# Reading side-chain replacements in a minibinder against a Leucobacter phage protein

The target is a phage protein from Leucobacter.

Target sequence: MDRYQFDPAEAAWIAYLLGEGHDAYAEVPDQDRPPRFIEVERTGGAPGLATDDAQMTFRCWAPSRAEADAYAAEIHRLVLLARELAGRHVTAKRTIGSPVYFPDEPTRGHRYQFTIRAKIRGRYPDTPAP

Starting binder sequence: SEEKAAEELIEAFEKSSKSKKMRKILKEATKIVKKILGISWEEFLELARKHPIIYQIRGLVKLFKMGASIETILDAFKKIVERMKKQ

Predicted complex (target, then binder):
Amino acid sequence: MDRYQFDPAEAAWIAYLLGEGHDAYAEVPDQDRPPRFIEVERTGGAPGLATDDAQMTFRCWAPSRAEADAYAAEIHRLVLLARELAGRHVTAKRTIGSPVYFPDEPTRGHRYQFTIRAKIRGRYPDTPAP
Amino acid sequence: SEEKAAEELIEAFEKSSKSKKMRKILKEATKIVKKILGISWEEFLELARKHPIIYQIRGLVKLFKMGASIETILDAFKKIVERMKKQ
Repeated sequence: MDRYQFDPAEAAWIAYLLGEGHDAYAEVPDQDRPPRFIEVERTGGAPGLATDDAQMTFRCWAPSRAEADAYAAEIHRLVLLARELAGRHVTAKRTIGSPVYFPDEPTRGHRYQFTIRAKIRGRYPDTPAP
Repeated sequence: SEEKAAEELIEAFEKSSKSKKMRKILKEATKIVKKILGISWEEFLELARKHPIIYQIRGLVKLFKMGASIETILDAFKKIVERMKKQ
């Protein structure tokens, strides 16, 4: 059972976004935030034997509401276009919730969030990396 | 700021330098930088300290702390370096 090698779904999606040139984190940085960045959180789904069918919520922060709206639309498209996360195939991508305004109440920080579900293929040790 | 992110990165390298996993990552990252950019690791760090990619590199350190595999970290790092080359 535990011979399939899964990175956490959060790590796989964060790695994808970092490789695409975006600032992505599992936790909001305490200090020194970039002007735009993305929180990545697993919000559901269950791993199977060969795939992890993960529900993922992305919160896209920007300096204004309009910029956060546009950024979330940009990231939403980028996520739906992904074919691989760190060399592992990702399939069956679909939107569970389209981007909606979700400001950070304590800081009044502007962010939009969206939720997708996708199947991330596990990696066997003898599977070649792409 | 890029300066603050770079200070965080240097501190993380110091804390992780005794890890076999981190040493392997740094060895492979040095090869990637040399192959793609033709420069040393030290030259790369100097460039990155003044460049917005420092935030993505900070993100990779956070991935390491989350237990992400070497393959995942290096795949993302290679893409970051490739993007830097295109600029």

Every structure and binding outcome here is computed, and none is measured.

## Serine 1 to threonine, alanine 76 to leucine

Do these replacements leave the starting binder's predicted affinity intact?

Result: No, predicted affinity drops. The binder's Thr1 keeps the backbone hydrogen bond to target Asp32, and Leu76 in helix 5 still meets target Ala15. However, the binder shifts, and its Gln56 and Leu60 leave target Leu18. The larger leucine may wedge the surfaces apart, though neither replacement is tested alone. The starting design remains the current lead.

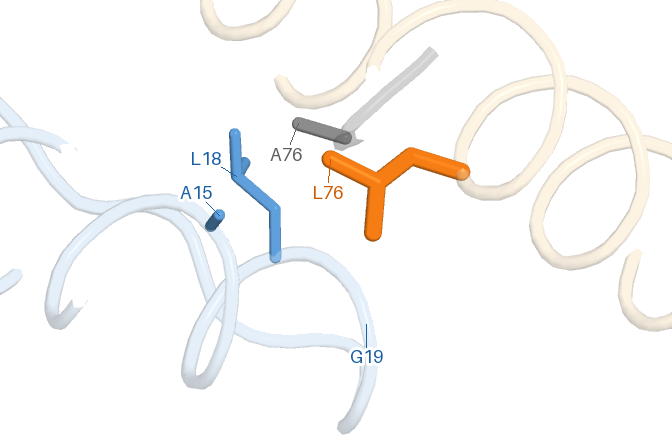
Alanine 76 to leucine, with the old side chain gray, the new one orange, and target Ala15, Leu18 and Gly19 blue. Only one of the repeated predictions is pictured each time, with dashes for its possible hydrogen bonds; the discussion ignores those that don't recur across predictions.

## Glutamine 56 to phenylalanine, alanine 68 to arginine

What's the likely effect of this pair?

Result: Likely a large loss in binding. In helix 4, the binder's Gln56 lies against target Leu18, Gly21 and His22 and hydrogen-bonds to Asp23, while its loop residue Ala68 only grazes target Ala11. The mutant cannot be placed reliably, so its contacts are unknown. Either a rigid ring at 56 or a long, charged side chain at 68 could be hard to accommodate.

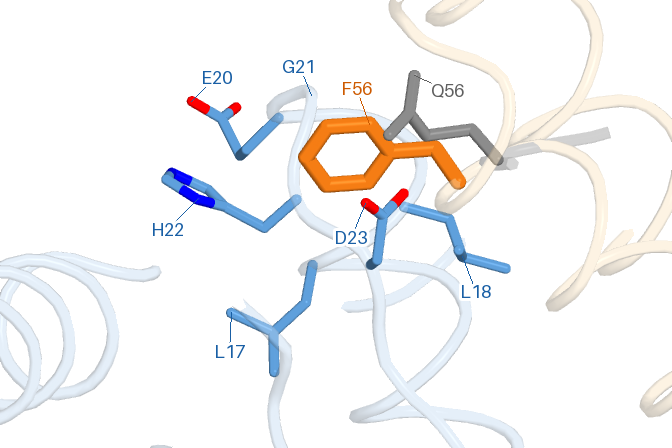
Glutamine 56 to phenylalanine, overlaid on the earlier pose, near target Leu18, Gly21, His22 and Asp23.

## Alanine 68 to aspartate, alanine 76 to leucine, arginine 83 to glutamine

Would this mutant bind any differently from the current lead?

Result: Yes, far more weakly in the prediction. No dependable pose emerges. In the current lead, Arg83 of helix 5 hydrogen-bonds to the backbone of target Glu20, which the shorter, neutral glutamine may not reach. The mutant also enlarges the alanines facing target Ala11 and Ala15, so the cause stays open.

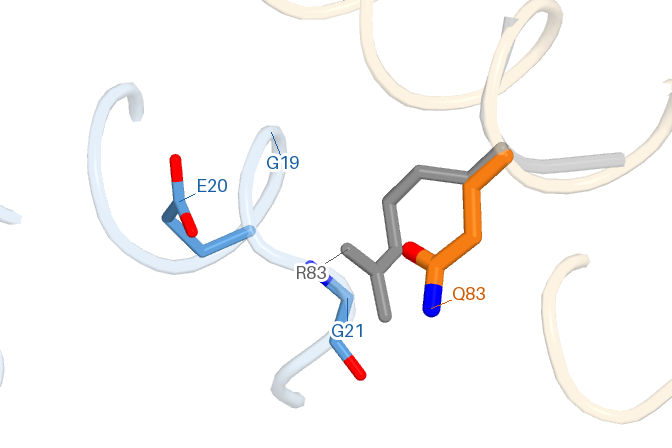
Arginine 83 to glutamine, overlaid on the earlier pose, near target Gly19, Glu20 and Gly21.

## Arginine 83 to tryptophan

What's the verdict on this single replacement?

Result: Unfavourable, with weaker predicted binding. The binder's Arg83 rests against target Glu20 and Gly21 and bonds to the Glu20 backbone, whereas Trp83 finds no lasting contact. Binder Lys4 also loses target Asp32. This patch appears to suit a flexible, positive hydrogen-bond donor better than a bulky aromatic ring.

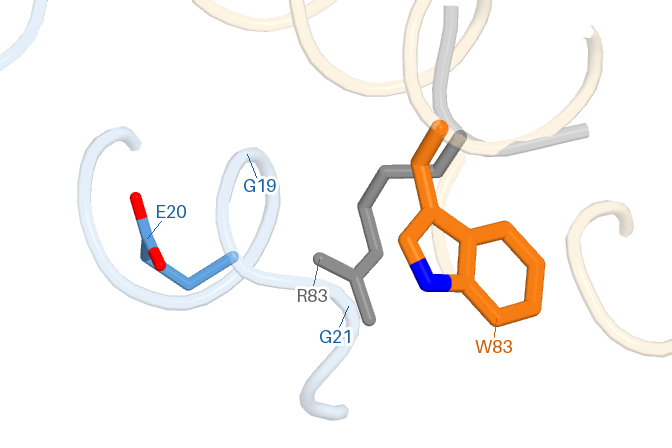
Arginine 83 to tryptophan, beside target Gly19, Glu20 and Gly21.

## Glutamine 56 to asparagine, leucine 63 to glutamine

Consider these helix 4 replacements. Do they raise, lower, or preserve binding?

Result: They lower predicted binding sharply. The binder's Leu63 covers a nonpolar helical face formed by target Ala11, Ile14, Ala15 and Leu18, but Gln63 reaches only Ile14. Binder Asn56 still hydrogen-bonds to target Asp23 but loses Leu18. A polar amide on that greasy face is a plausible cause, although both replacements remove contact.

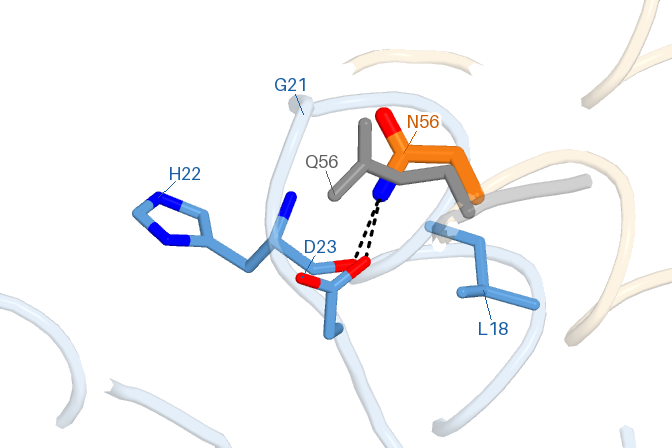
Glutamine 56 to asparagine, beside target Leu18, Gly21, His22 and Asp23.

## Tyrosine 55 to histidine, serine 69 to arginine, lysine 79 to isoleucine

If you try these together, what outcome would you anticipate?

Result: A large decline in predicted binding. The binder's loop residue Ser69 has no stable contact, while Arg69 brings positive charge close to target Arg88, suggesting repulsion. Binder His55, like the tyrosine, only brushes the target, and Ile79 keeps the contact with target Gly19. Elsewhere, binder Leu63 and Thr72 lose target Leu18 and Ala86, respectively. No single replacement can be assigned the blame.

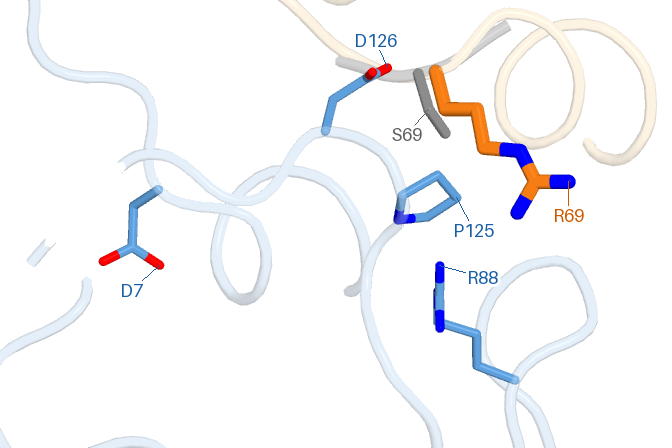
Serine 69 to arginine, near target Asp7, Arg88, Pro125 and Asp126.

## Leucine 60 to isoleucine, lysine 62 to arginine

Does this helix 4 pair leave the binder's affinity intact?

Result: Yes, predicted affinity is essentially intact, and the current lead stays. Binder Ile60 touches target Leu18 more lightly than leucine does, while Arg62 takes over lysine's contact with target Tyr25. Binder Gln56 adds a hydrogen bond to the target's Gly21 backbone. Both replacements conserve side-chain character, which may explain the tolerance.

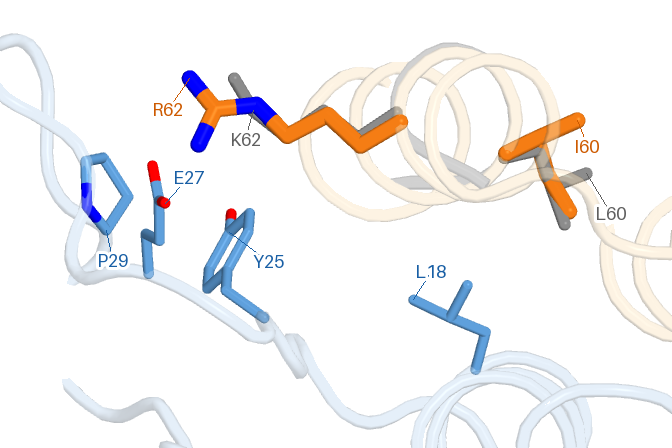
Lysine 62 to arginine and leucine 60 to isoleucine, near target Leu18 and Tyr25.

## Alanine 5 to methionine, glutamine 56 to methionine, glutamate 71 to isoleucine

What's the likely effect of these nonpolar replacements?

Result: Likely no real change, so they are not kept. Binder Met56 stays against target Leu18 and Gly21 but gives up His22 and the hydrogen bond to Asp23. Binder Ile71 meets target Arg123 more fully than glutamate does, and Met5 skims target Asp32. With binder Arg58 also extending its contacts to target Pro29 and Gln31, gains may offset losses.

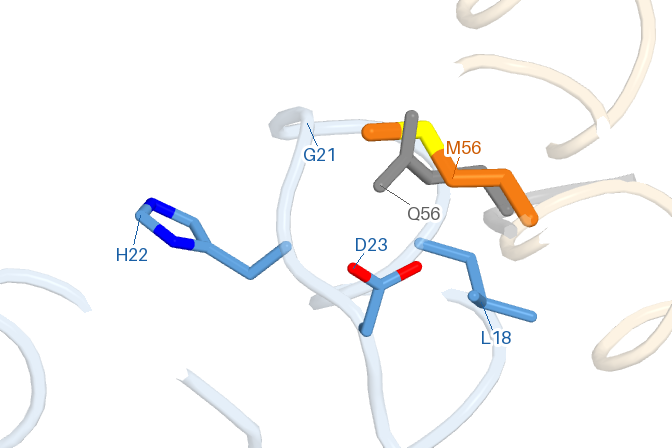
Glutamine 56 to methionine, beside target Leu18, Gly21, His22 and Asp23.

## Lysine 4 to arginine, lysine 62 to glycine

Would this mutant bind any differently from the current lead?

Result: Yes, it is predicted to bind more strongly, and both replacements carry forward. In helix 1, binder Arg4 keeps lysine's contact with target Asp32 and adds a salt bridge, for which its guanidinium group is well suited. Binder Gly62 gives up target Tyr25, but Arg58 gains target Pro29 and Gln31, and Met66 gains target Glu10. The salt bridge is an attractive explanation, though trimming position 62 may also help.

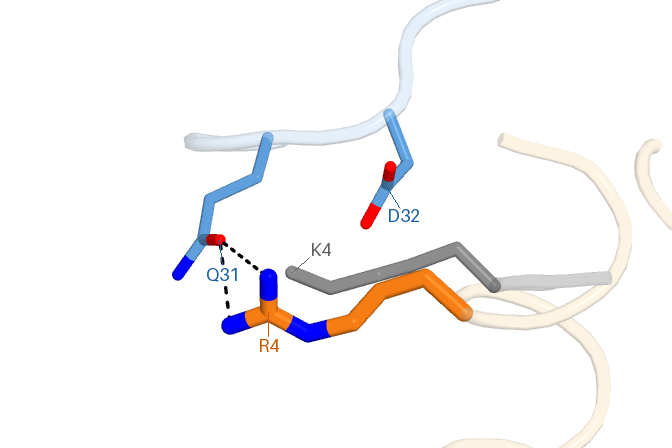
Lysine 4 to arginine, beside target Gln31 and Asp32.

## Glutamine 56 to proline, arginine 83 to lysine

What's the verdict on this combination?

Result: Unfavourable, with weaker computed binding. Binder Pro56 makes only glancing contact with target Leu18 and Asp23, losing glutamine's packing and hydrogen bond. Proline can also strain a helix. Binder Lys83 stays against target Glu20 and Gly21 but lacks arginine's bond to the backbone. Either loss could contribute.

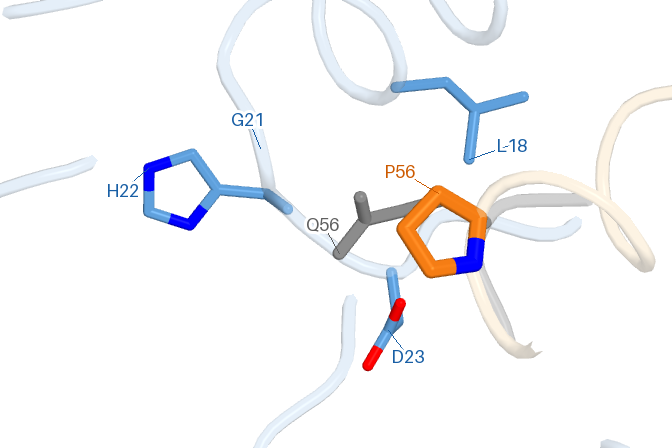
Glutamine 56 to proline, beside target Leu18, Gly21, His22 and Asp23.

## Arginine 58 to tyrosine, threonine 72 to tyrosine

Consider these two tyrosines. Do they raise, lower, or preserve binding?

Result: They lower predicted binding greatly. In the current lead, Arg58 of helix 4 hydrogen-bonds to the backbone of target Gln31 and Asp32. Thr72 of helix 5 bonds to target Asp7 and sits against Ala86. The mutant has no trustworthy pose, so crowding by the rings and lost hydrogen bonds remain conjectures.

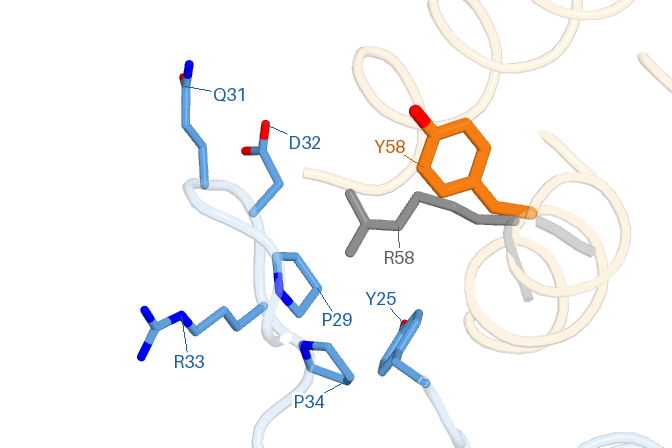
Arginine 58 to tyrosine, overlaid on the earlier pose, near target Tyr25, Pro29, Gln31 and Asp32.

## Glutamate 42 to aspartate, tyrosine 55 to histidine, valine 61 to phenylalanine

If you make these replacements, what would you anticipate for binding?

Result: A predicted improvement, and this mutant becomes the current lead. Binder His55 in helix 4 keeps tyrosine's contacts with target Asp23 and Pro34, and its backbone gains a hydrogen bond to target Tyr25. The smaller ring may allow a closer approach. Binder positions 42 and 61 have no persistent target contact before or after, but could act through the fold. His55 also appears in an earlier mutant that fares much worse, so it guarantees nothing alone.

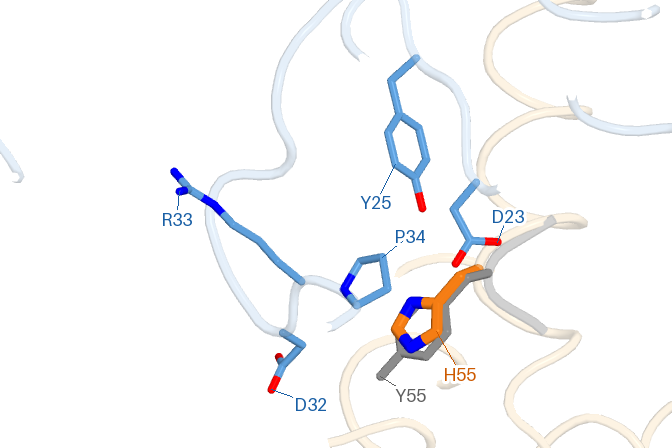
Tyrosine 55 to histidine, near target Asp23, Tyr25 and Pro34.

## Glutamate 28 to asparagine, leucine 63 to histidine, serine 69 to asparagine

Does this set leave the binder's affinity intact?

Result: No, predicted affinity drops steeply, and no reliable pose is found. Binder position 28 has no steady contact in the current lead, but Ser69 now hydrogen-bonds to target Asp7, and Leu63 covers the target's nonpolar helical face. Polar histidine probably suits that face poorly, echoing glutamine, although disturbing the Asp7 bonds could matter too.

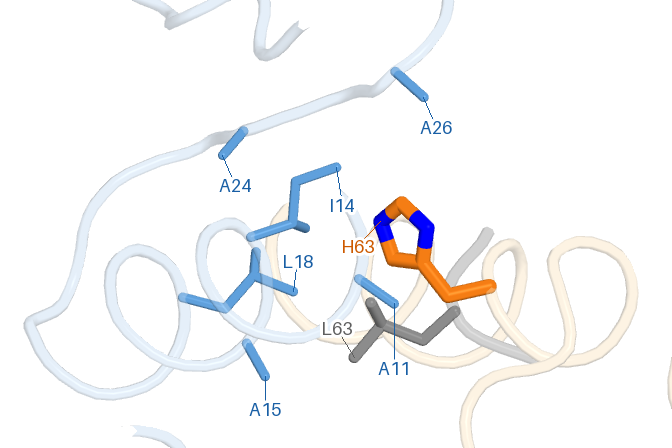
Leucine 63 to histidine, overlaid on the earlier pose, near target Ala11, Ile14, Ala15 and Leu18.

## Serine 1 to glycine, leucine 60 to valine, leucine 63 to glutamine

What's the likely effect of this trio?

Result: Likely a large loss in binding. Binder Val60 still reaches target Leu18, but Gln63 keeps only target Ala11 and Ile14. Binder Gly1 loses the backbone hydrogen bond to target Asp32, and the Arg4 salt bridge disappears too. Every mutant with a polar residue at 63 fares far worse, which points to that position without isolating it.

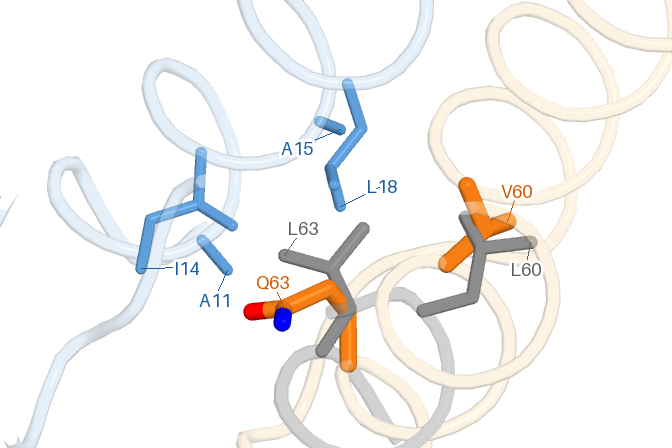
Leucine 63 to glutamine and leucine 60 to valine, near target Ala11, Ile14, Ala15 and Leu18.

## Glutamine 56 to lysine

Would this replacement alone make the binder behave any differently from the current lead?

Result: Yes, it binds more strongly in the prediction, and the lysine is kept. Binder Lys56 preserves glutamine's contacts with target Leu18 and Gly21, adds His22, and turns the hydrogen bond with Asp23 into a salt bridge. Its hydrocarbon stem and positive tip seem to match a nonpolar patch beside an acid. The gain comes even though binder Leu63 loses target Leu18.

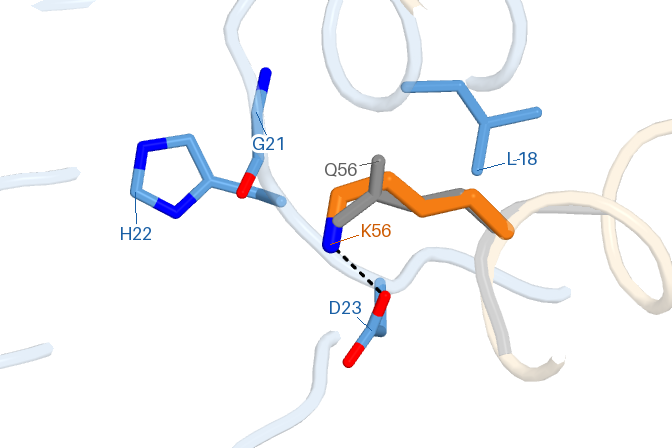
Glutamine 56 to lysine, beside target Leu18, Gly21, His22 and Asp23.

## Alanine 5 to methionine, arginine 58 to tyrosine

What's the verdict on this pair?

Result: Neutral. Predicted binding is about unchanged, and the current lead stays. Binder Tyr58 still lies against target Tyr25 and Pro29 but loses arginine's bonds to the Gln31 and Asp32 backbone. Binder Met5 settles against target Pro29 and Asp32, where alanine hardly reaches, and may compensate. This casts suspicion on Tyr72 in the earlier double-tyrosine mutant, though the surrounding sequences differ.

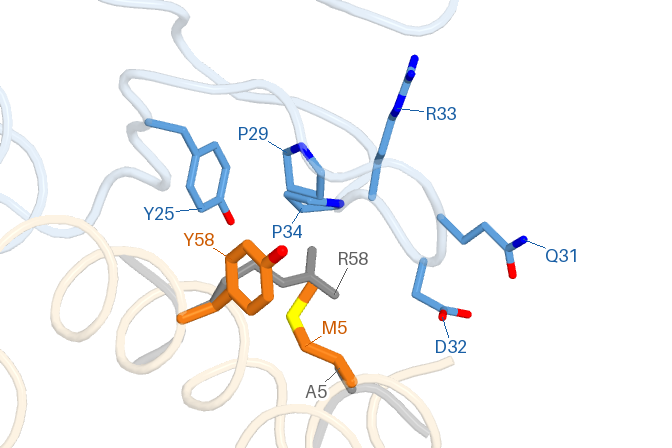
Arginine 58 to tyrosine and alanine 5 to methionine, near target Tyr25, Pro29, Gln31 and Asp32.

## What this target wants from a binder

The best design is predicted to bind far better than the start. It carries lysine 4 to arginine, glutamate 42 to aspartate, tyrosine 55 to histidine, glutamine 56 to lysine, valine 61 to phenylalanine and lysine 62 to glycine.

Final binder sequence: SEERAAEELIEAFEKSSKSKKMRKILKEATKIVKKILGISWDEFLELARKHPIIHKIRGLFGLFKMGASIETILDAFKKIVERMKKQ

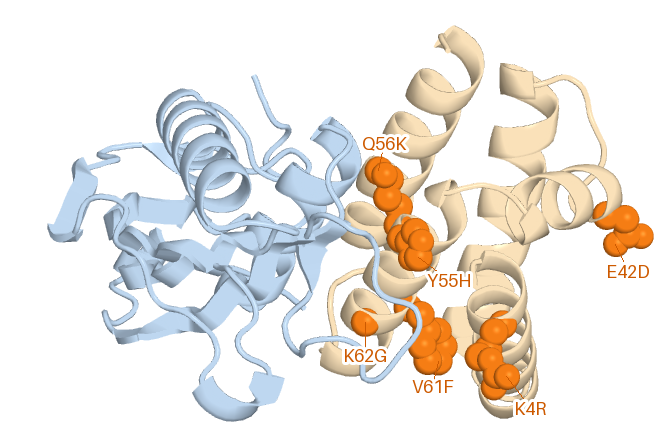
The final complex, with the target pale blue, the binder pale orange, and side chains that differ from the start as orange spheres.

The predictions favor a nonpolar centre, with binder Leu60, Leu63, Met66, Ala76 and Ile80 covering the target helix from Ala11 to Leu18. Around it, they favor long, positive side chains near target acids: Lys56 at Asp23, Arg83 at Glu20 and Arg4 at Asp32. Single replacements support the first two, while Arg4 and His55 are favored only in combinations. Small hydroxyl side chains at binder positions 69 and 72 supply hydrogen bonds to target Asp7.

Binder position 62 tolerates very different sizes, and 58 can hold tyrosine alongside Met5. The predictions argue against tryptophan at 83 and, from combined replacements, polar residues at 63. More tentatively, they disfavor proline or phenylalanine at 56, added bulk at 72 or 76, charge at 68, and a positive residue at 69 beside target Arg88.